# Editing a nanobody against a Nostocales dihydrolipoamide acetyltransferase

Target sequence: MSRPFKIEIAESEEELKKRLQTANLGNQKEKLIMLWWIKSGQVKEQQEIGKRLAKDTSTVTRWLQKYRTGGLHELLEMKKALLCKTQNS

Starting nanobody (VHH): QVQLVESGGGLVQAGGSLRLSCAASGSISNIITEGWYRQAPGKQRELVATISSSGSTLYADSVKGRFTISRDNAKNTVYLQMNSLKPEDTAVYYCRHSIFRDDDYYEYWGQGTQVTVSS

A model of the two together, with the target as the first chain:
């Protein structure tokens, strides 16, 4: 372990697992499983998260920074595409 | 349980191309990452390319610009397009999947397919 990190995860393991089961967007799944690994103690280094998710460590760092700043709302970018736009002409 | 079936390997001349396929069957919901690794004789297995559930990709430096990983979600199949092949690309190529299922994280590997690049 060359760089342990500290972060408080406000959500419970059960809440994170529930969100994982229902997440349909791949980016949200990756972010949620990252938090679950940290909360459950399975991972203690950002490098290991990057290895598991096939992401550069800098991406993981940026995700954790978003979570620290604005919780799940900021991390998940609570912005969904309006998928059901229809044009009545 | 997940089963991975690789295909597309073979013998090819330097400068040629091959396309590897990895078809997944079984309980494959909640895929986290999919990818290709390779192992040459006497060497350690190394990452070649991965694609995440969001579609972002990561490549080994030695294959950037030559190899392309892609996914067909309807067929549960991941592809590796290998162009401009070199003799140093000769290896057994392994497909790998990781998934979150039943409250746990699992990794699955294929049996491997041989790629041989002659000069």
């Amino acid at each position: 372990m060359s760089r342990p990190f500290k972060i408080e995860i406000a959500e419970s393991e059960e809440e994170l697992k529930k969100r994982l089961q229902t997440a349909n967007l791949g980016n949200q799944k990756e972010k949620l499983i990252m938090l679950w690994w940290i909360k459950s103690g399975q991972v203690k280094e950002q490098q290991e998260i990057g290895k598991r998710l096939a992401k550069d460590t800098s991406t993981v760092t940026r995700w954790l920074q978003k979570y620290r700043t604005g919780g799940l709302h900021e991390l998940l970018e609570m912005k969904k595409a309006l998928l059901c736009k229809t044009q009545n002409s | 349980q997940v089963q991975l079936v690789e295909s597309g390997g073979g013998l090819v001349q330097a400068g040629g191309s091959l396309r590897l396929s990895c078809a997944a069957s079984g309980s494959i919901s909640n895929i986290i990452t999919e990818g290709w690794y390779r192992q040459a004789p006497g060497k350690q297995r190394e990452l070649v390319a991965t694609i995440s559930s969001s579609g972002s990709t990561l490549y080994a430096d030695s294959v950037k610009g030559r190899f392309t990983i892609s996914r067909d979600n309807a067929k549960n199949t991941v592809y590796l397009q290998m162009n401009s092949l070199k003799p140093e690309d000769t290896a057994v190529y392994y497909c790998r999947h990781s998934i979150f299922r039943d409250d746990d994280y699992y990794e699955y590997w294929g049996q491997g397919t041989q790629v041989t690049v002659s000069s």

The target is the dihydrolipoamide acetyltransferase component of the pyruvate dehydrogenase complex from Nostocales, or possibly one domain of it. Residues are numbered sequentially along each chain, without an antibody numbering scheme.

The site is mostly helical. On the target, nonpolar L20, I33, W36, W37, L53 and A54 lie among polar and charged residues, including K17, Q21, K29, E30, R52 and K55. The nanobody meets this surface with its loops CDR1, CDR2 and CDR3.

All structures and changes in binding here are computed by a model rather than measured. Each variant is made from the best design so far and compared with it, and its edits are kept only if it comes out ahead.

## 1. S53L

Binder S53, in CDR2, hydrogen-bonds to the backbone of target G26. What happens when it becomes leucine?

Prediction: The variant comes out behind, and the model cannot place it reliably on the target. Leucine has no hydroxyl to make that bond, and its bulk may fit poorly so near the target backbone.

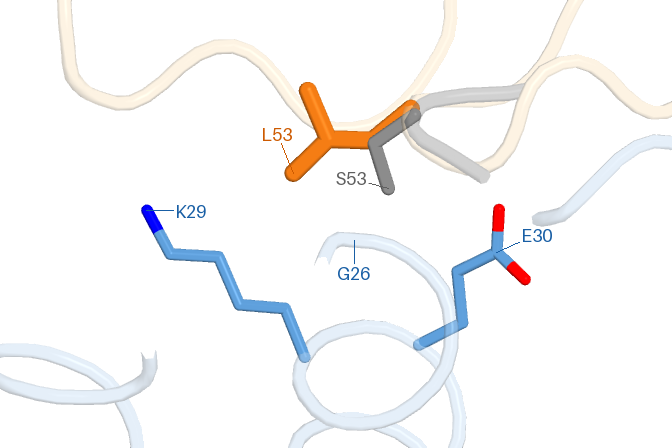
S53L beside target G26, K29 and E30, with the old side chain gray, the new one orange and target residues blue. The close-ups each come from a single predicted structure, whose polar contacts are dashed; the text goes by what most predictions agree on, which may be fewer bonds.

## 2. I32V

In CDR1, binder I32 rests against target I33. How does valine, one carbon smaller, compare?

Prediction: Valine comes out behind, with no dependable binding arrangement. The shorter side chain may not reach far enough to maintain the nonpolar contact.

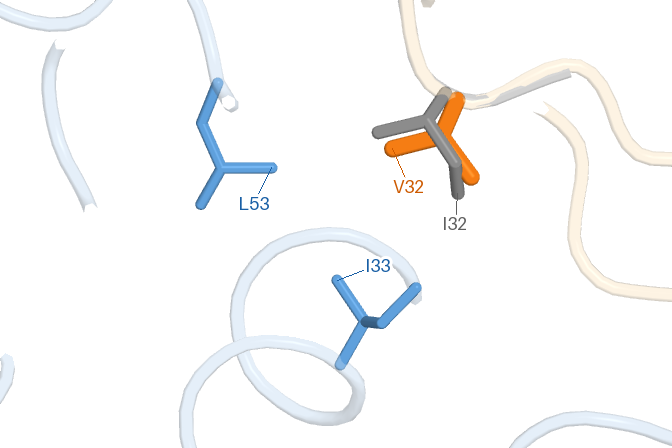
I32V with target I33 and L53.

## 3. Y105K

Binder Y105, in CDR3, lies against target I33 and W37. What does lysine do in its place?

Prediction: This variant falls behind, and its position on the target is uncertain. A positive charge is probably a poor match for those nonpolar side chains.

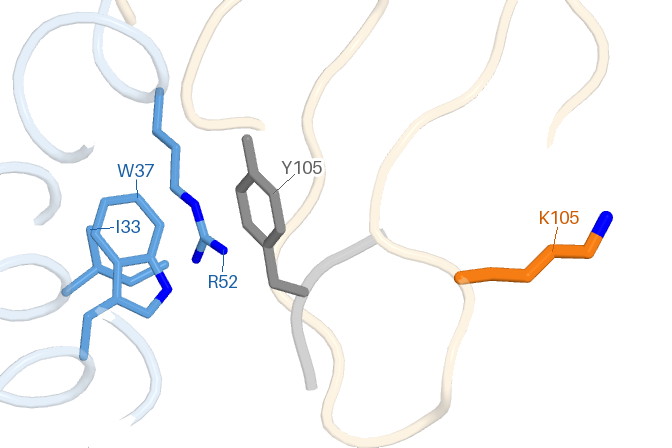
Y105K laid onto the earlier design's pose, with target I33, W37 and R52.

## 4. S52H

Binder S52, in CDR2, only grazes target E30. What follows from a change to histidine?

Prediction: Histidine comes out behind, and no convincing complex emerges. The ring may need more room than this position offers.

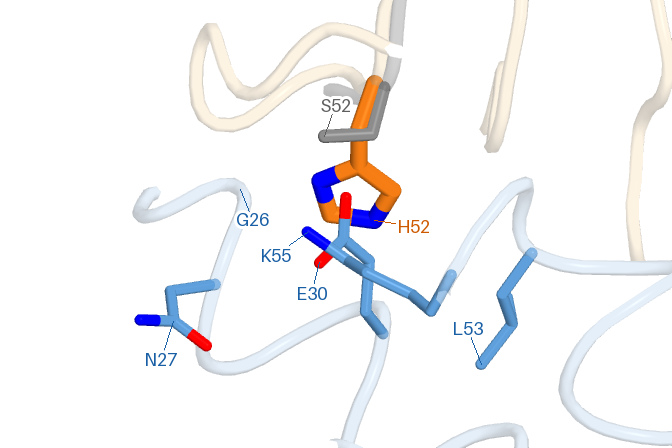
S52H laid onto the earlier design's pose, with target G26, N27, E30, L53 and K55.

## 5. S52V

How does the same binder serine, at the edge of contact with target E30, compare with compact, nonpolar valine?

Prediction: The valine variant also comes out behind, without a trustworthy pose. Together, the substitutions suggest that serine's small size, its hydroxyl or both matter here.

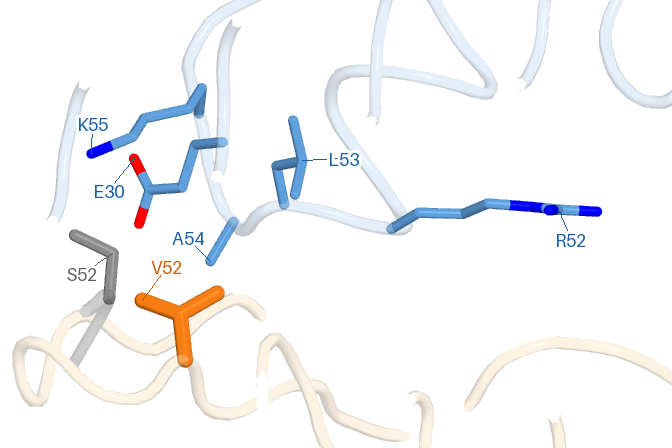
S52V with target E30, R52, L53, A54 and K55.

## 6. F100L

Binder F100, in CDR3, nestles among target K17, L20, I33 and W36. What is the effect of exchanging it for leucine?

Prediction: The edit puts the design behind and leaves its placement unresolved. Leucine is still hydrophobic, but probably cannot cover this patch as a broad aromatic ring does.

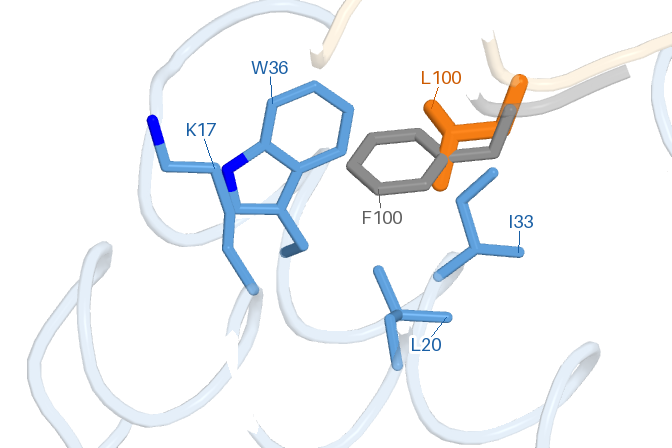
F100L with target K17, L20, I33 and W36.

## 7. I31L

In CDR1, binder I31 makes only glancing contact with target K29. How does its isomer leucine fare?

Prediction: The variant comes out about level, so the edit is not kept. Leucine likewise just brushes target K29. Elsewhere, binder N30 gains a hydrogen bond to target K29, while binder T33 and S56 bond to the backbones of target R52 and A54, respectively. These additions bring no clear gain in predicted binding, and the contacts do not explain why.

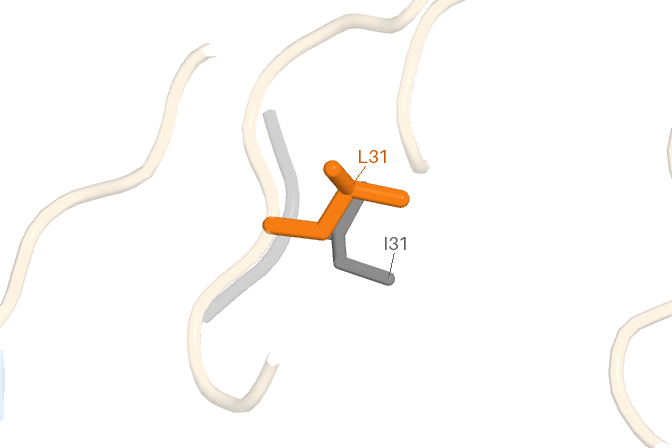
I31L, with no target residue close enough to be drawn.

## 8. T50Y

Binder T50, in CDR2, sits against A54 in a target loop. What happens with tyrosine here?

Prediction: Tyrosine comes out behind, and the model settles on no clear pose. A large, rigid ring may be hard to accommodate against this loop.

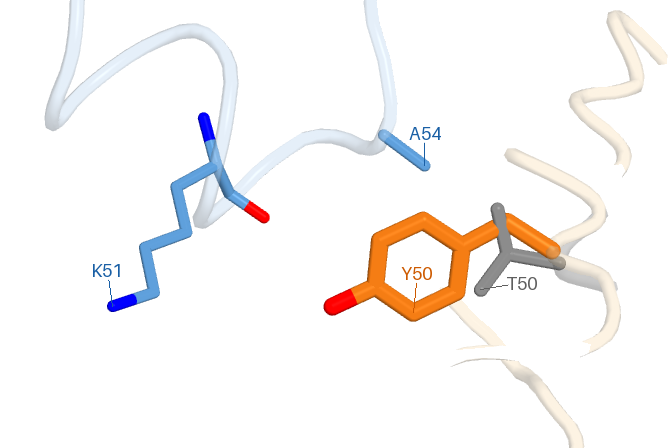
T50Y laid onto the earlier design's pose, with target K51 and A54.

## 9. Y105L

Binder Y105 touches target I33 and W37. How does the design respond to leucine at this CDR3 position?

Prediction: It comes out ahead, and Y105L is carried forward. Leucine keeps the contact with target I33 but not W37. Binder N30 gains a hydrogen bond to the backbone of target L20, and target K55 now bonds with binder S54 and touches binder S56. Binder F100 loses contact with target I33.

Unlike lysine, leucine keeps this position nonpolar, and being smaller than tyrosine it may let the other loops settle closer.

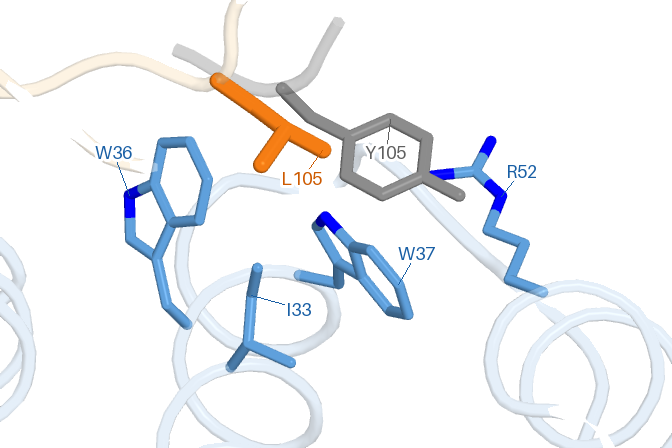
Y105L with target I33, W36, W37 and R52.

## 10. T50M and D103L

Binder T50 meets target A54, while binder D103, in CDR3, lies against target K17 and hydrogen-bonds to Q21. What do methionine at 50 and leucine at 103 do together?

Prediction: The pair comes out far ahead, and both edits join Y105L in the best design so far. M50 still touches target A54. L103 rests on target K17 and W36, and its backbone hydrogen-bonds to W36. Binder F100 regains target I33, and binder L105 reaches target W37 and R52. In CDR1, N30 loses its bond to target L20, and I32 draws away from target K29 and I33.

Leucine plausibly suits the tryptophan ring and the hydrocarbon stem of lysine, while flexible methionine may fit where tyrosine did not. Neither edit can be credited alone.

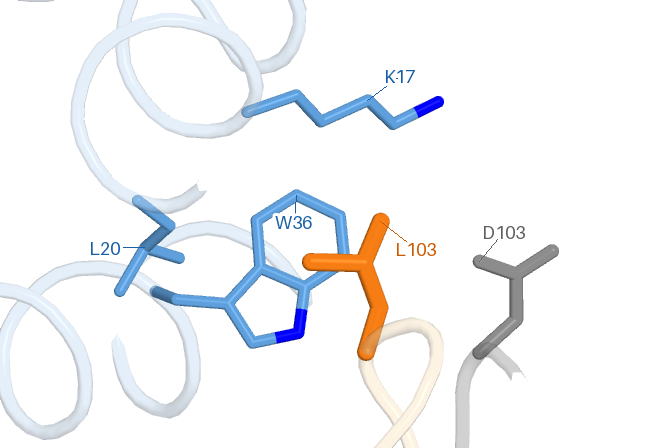
D103L with target K17, L20 and W36, the old binder laid onto the new pose.

## 11. S52L

In the best design so far, binder S52 hydrogen-bonds to target E30. What does leucine do in this setting?

Prediction: The variant lands far behind, with no reliable pose. Leucine cannot make the serine's bond and would probably crowd a charged group with nonpolar bulk.

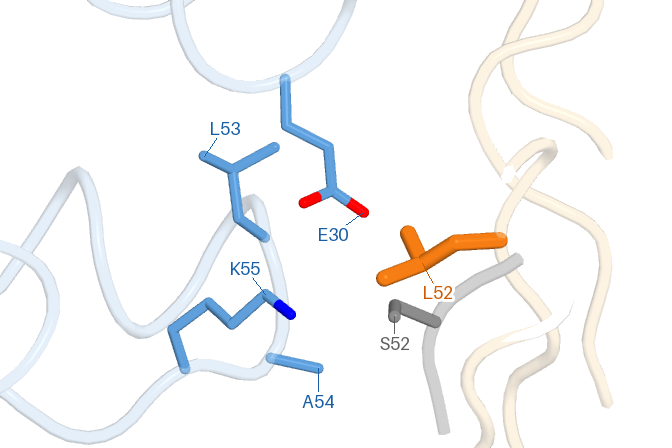
S52L with target E30, L53, A54 and K55.

## 12. S52E

What if binder S52, with its hydrogen bond to target E30, becomes glutamate?

Prediction: Glutamate too comes out far behind, and the complex is poorly defined. Repulsion from target E30 is a likely contributor. Every replacement tried here is also larger than serine, so limited space may be the common cause.

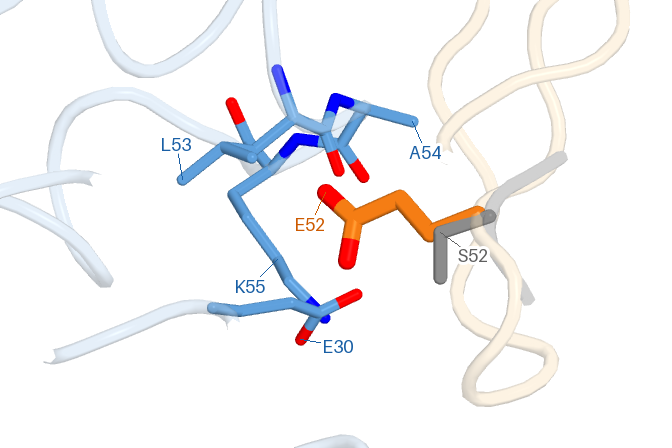
S52E laid onto the earlier design's pose, with target E30, L53, A54 and K55.

## 13. I32P and L58F

Binder I32 now only skims target I33, W37, R52 and L53, and binder L58, in CDR2, leans on target A54. How do proline at 32 and phenylalanine at 58 fare together?

Prediction: They come out far behind, and the model cannot seat the nanobody with confidence. Proline could distort CDR1, or phenylalanine could crowd the target loop, but this variant cannot separate the effects.

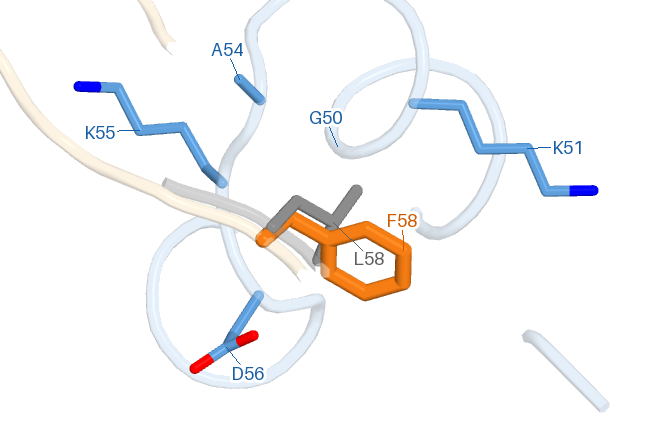
L58F laid onto the earlier design's pose, with target G50, K51, A54, K55 and D56.

## 14. S56R and L103F

Binder S56, in CDR2, touches target K55 and hydrogen-bonds to it and to the backbone of A54. Binder L103 contacts target K17 and W36. What follows from arginine at 56 and phenylalanine at 103?

Prediction: This combination comes out far behind. R56 gives up the serine's bonds and puts a positive charge near target K55, and binder S54 loses a hydrogen bond to target E30. F103 keeps the backbone bond to target W36 and spreads across target K17, L20, Q21 and W36. The disturbance in CDR2 looks the likelier cause, although neither edit is tested alone.

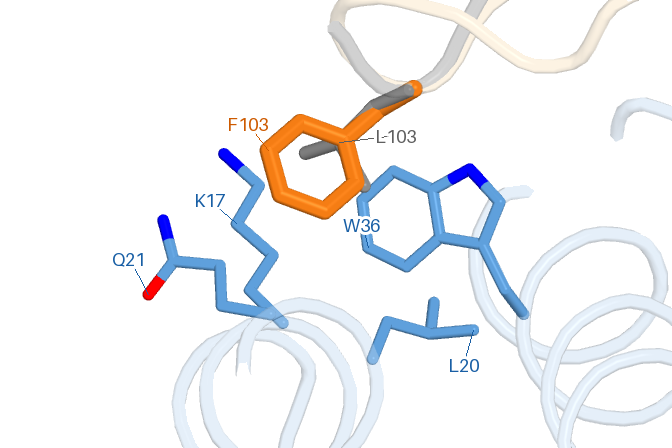
L103F with target K17, L20, Q21 and W36.

## 15. D102R

Binder D102, in CDR3, has no consistent contact with the target. What does reversing its charge with arginine do?

Prediction: Arginine comes out ahead, and D102R is carried forward. The pose shifts, and the backbone of R102 hydrogen-bonds to target Q21. Binder N30 now lies against target K29 and bonds to both that lysine and the backbone of target L20. In exchange, binder F100 leaves target I33, and binder L103 loses its packing and backbone bond with target W36.

Because the bond at 102 uses the backbone, the benefit may be indirect, arising from how the loop sits.

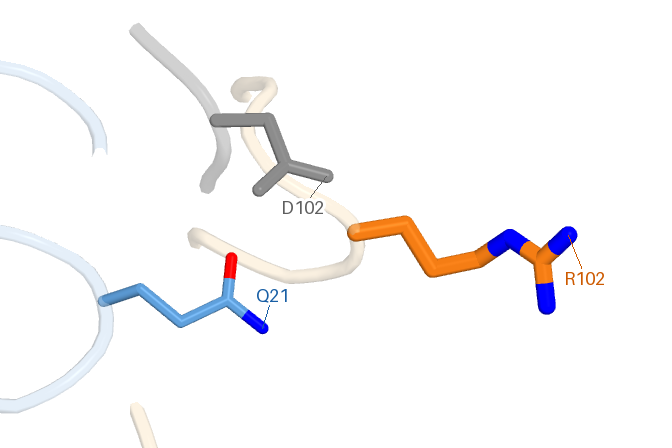
D102R with target Q21, the old binder laid onto the new pose.

## 16. S53H

Binder S53 now hydrogen-bonds to the backbone of target G26, and engages target E30 through both its side chain and its backbone. How does histidine compare?

Prediction: The variant comes out behind. H53 makes only faint contact with target G26 and E30, and the pose shifts. Binder N30 loses its hold on target L20 and K29, although binder F100 gains target I33 and binder L103 gains target L20 and W36. The added packing apparently does not repay the lost polar contacts.

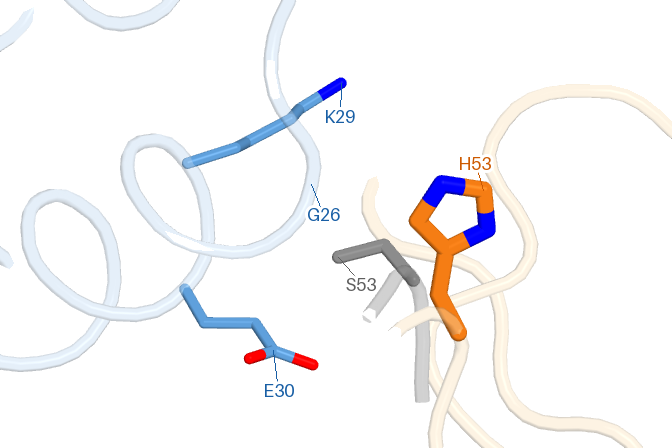
S53H with target G26, K29 and E30.

## 17. I31Y and L103D

Binder I31 brushes target K29. Binder L103 lies along target K17, K18 and Q21, its backbone bonding to K17 and Q21. What happens with tyrosine at 31 and the original aspartate at 103?

Prediction: The pair falls behind. Y31 remains marginal to target K29, while D103 holds only a hydrogen bond to target Q21. Lost packing at 103 is the more plausible reason, consistent with variant 10, but an effect of the tyrosine cannot be excluded.

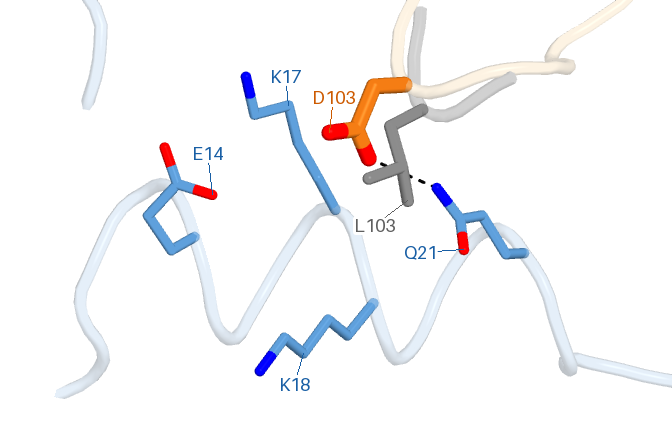
L103D with target E14, K17, K18 and Q21.

## 18. S53T

Binder S53 bonds to target G26 and E30. What is the effect of threonine, which keeps the hydroxyl and adds a methyl group?

Prediction: Threonine comes out behind. It scarcely meets target G26 and E30. Binder N30 also loses its bond to the backbone of target L20, and binder N30 and I32 no longer press against target K29. With leucine and histidine also behind, this position seems to need small size, and a hydroxyl alone does not appear sufficient.

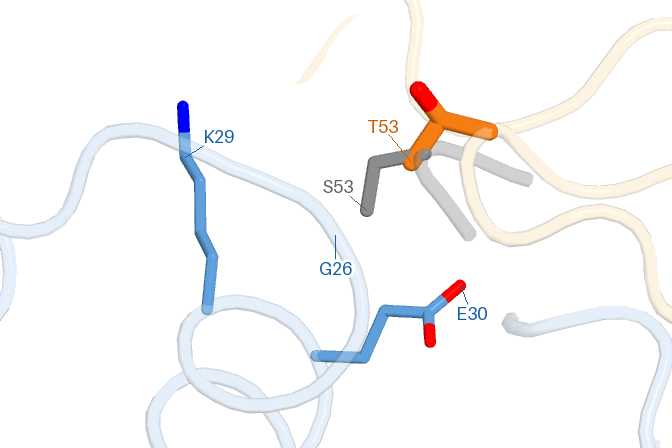
S53T with target G26, K29 and E30.

## The final design

The best design overall is variant 15, which carries T50M, D102R, D103L and Y105L. It comes out far ahead of the starting nanobody in the prediction, and its interface is modelled with moderate confidence.

Final sequence: QVQLVESGGGLVQAGGSLRLSCAASGSISNIITEGWYRQAPGKQRELVAMISSSGSTLYADSVKGRFTISRDNAKNTVYLQMNSLKPEDTAVYYCRHSIFRRLDLYEYWGQGTQVTVSS

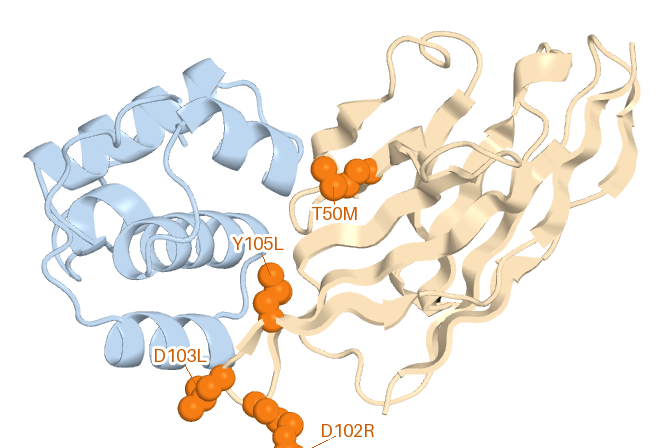
The whole final complex, with the target pale blue, the binder pale orange and the side chains that differ from the start as orange spheres.

## What this target wants from a binder

In CDR3, the predictions favor hydrophobic side chains of particular shapes. Aromatic F100 covers target K17, L20, Q21 and W36, and L105 meets target I33 and W36. L103 lies along target K17, K18 and Q21, though it is only ever changed alongside another edit. Arginine is favored over aspartate at 102, possibly through its effect on the pose.

In CDR2, they favor small hydrogen-bonding residues. Binder S52, S53 and S54 gather around target E30, while S54 and S56 bond to target K55. Beside them, binder M50 and L58 supply nonpolar contact with target A54. In CDR1, polar N30 engages target K29 and the backbone of L20, and isoleucine is preferred to valine at 32, against target K29 and I33.

The predictions argue against enlarging binder S52 or S53, and against leucine at 100, lysine at 105 or tyrosine at 50. On the less direct evidence of paired edits, they also discourage a positive charge at 56, aspartate at 103, and proline at 32 together with phenylalanine at 58.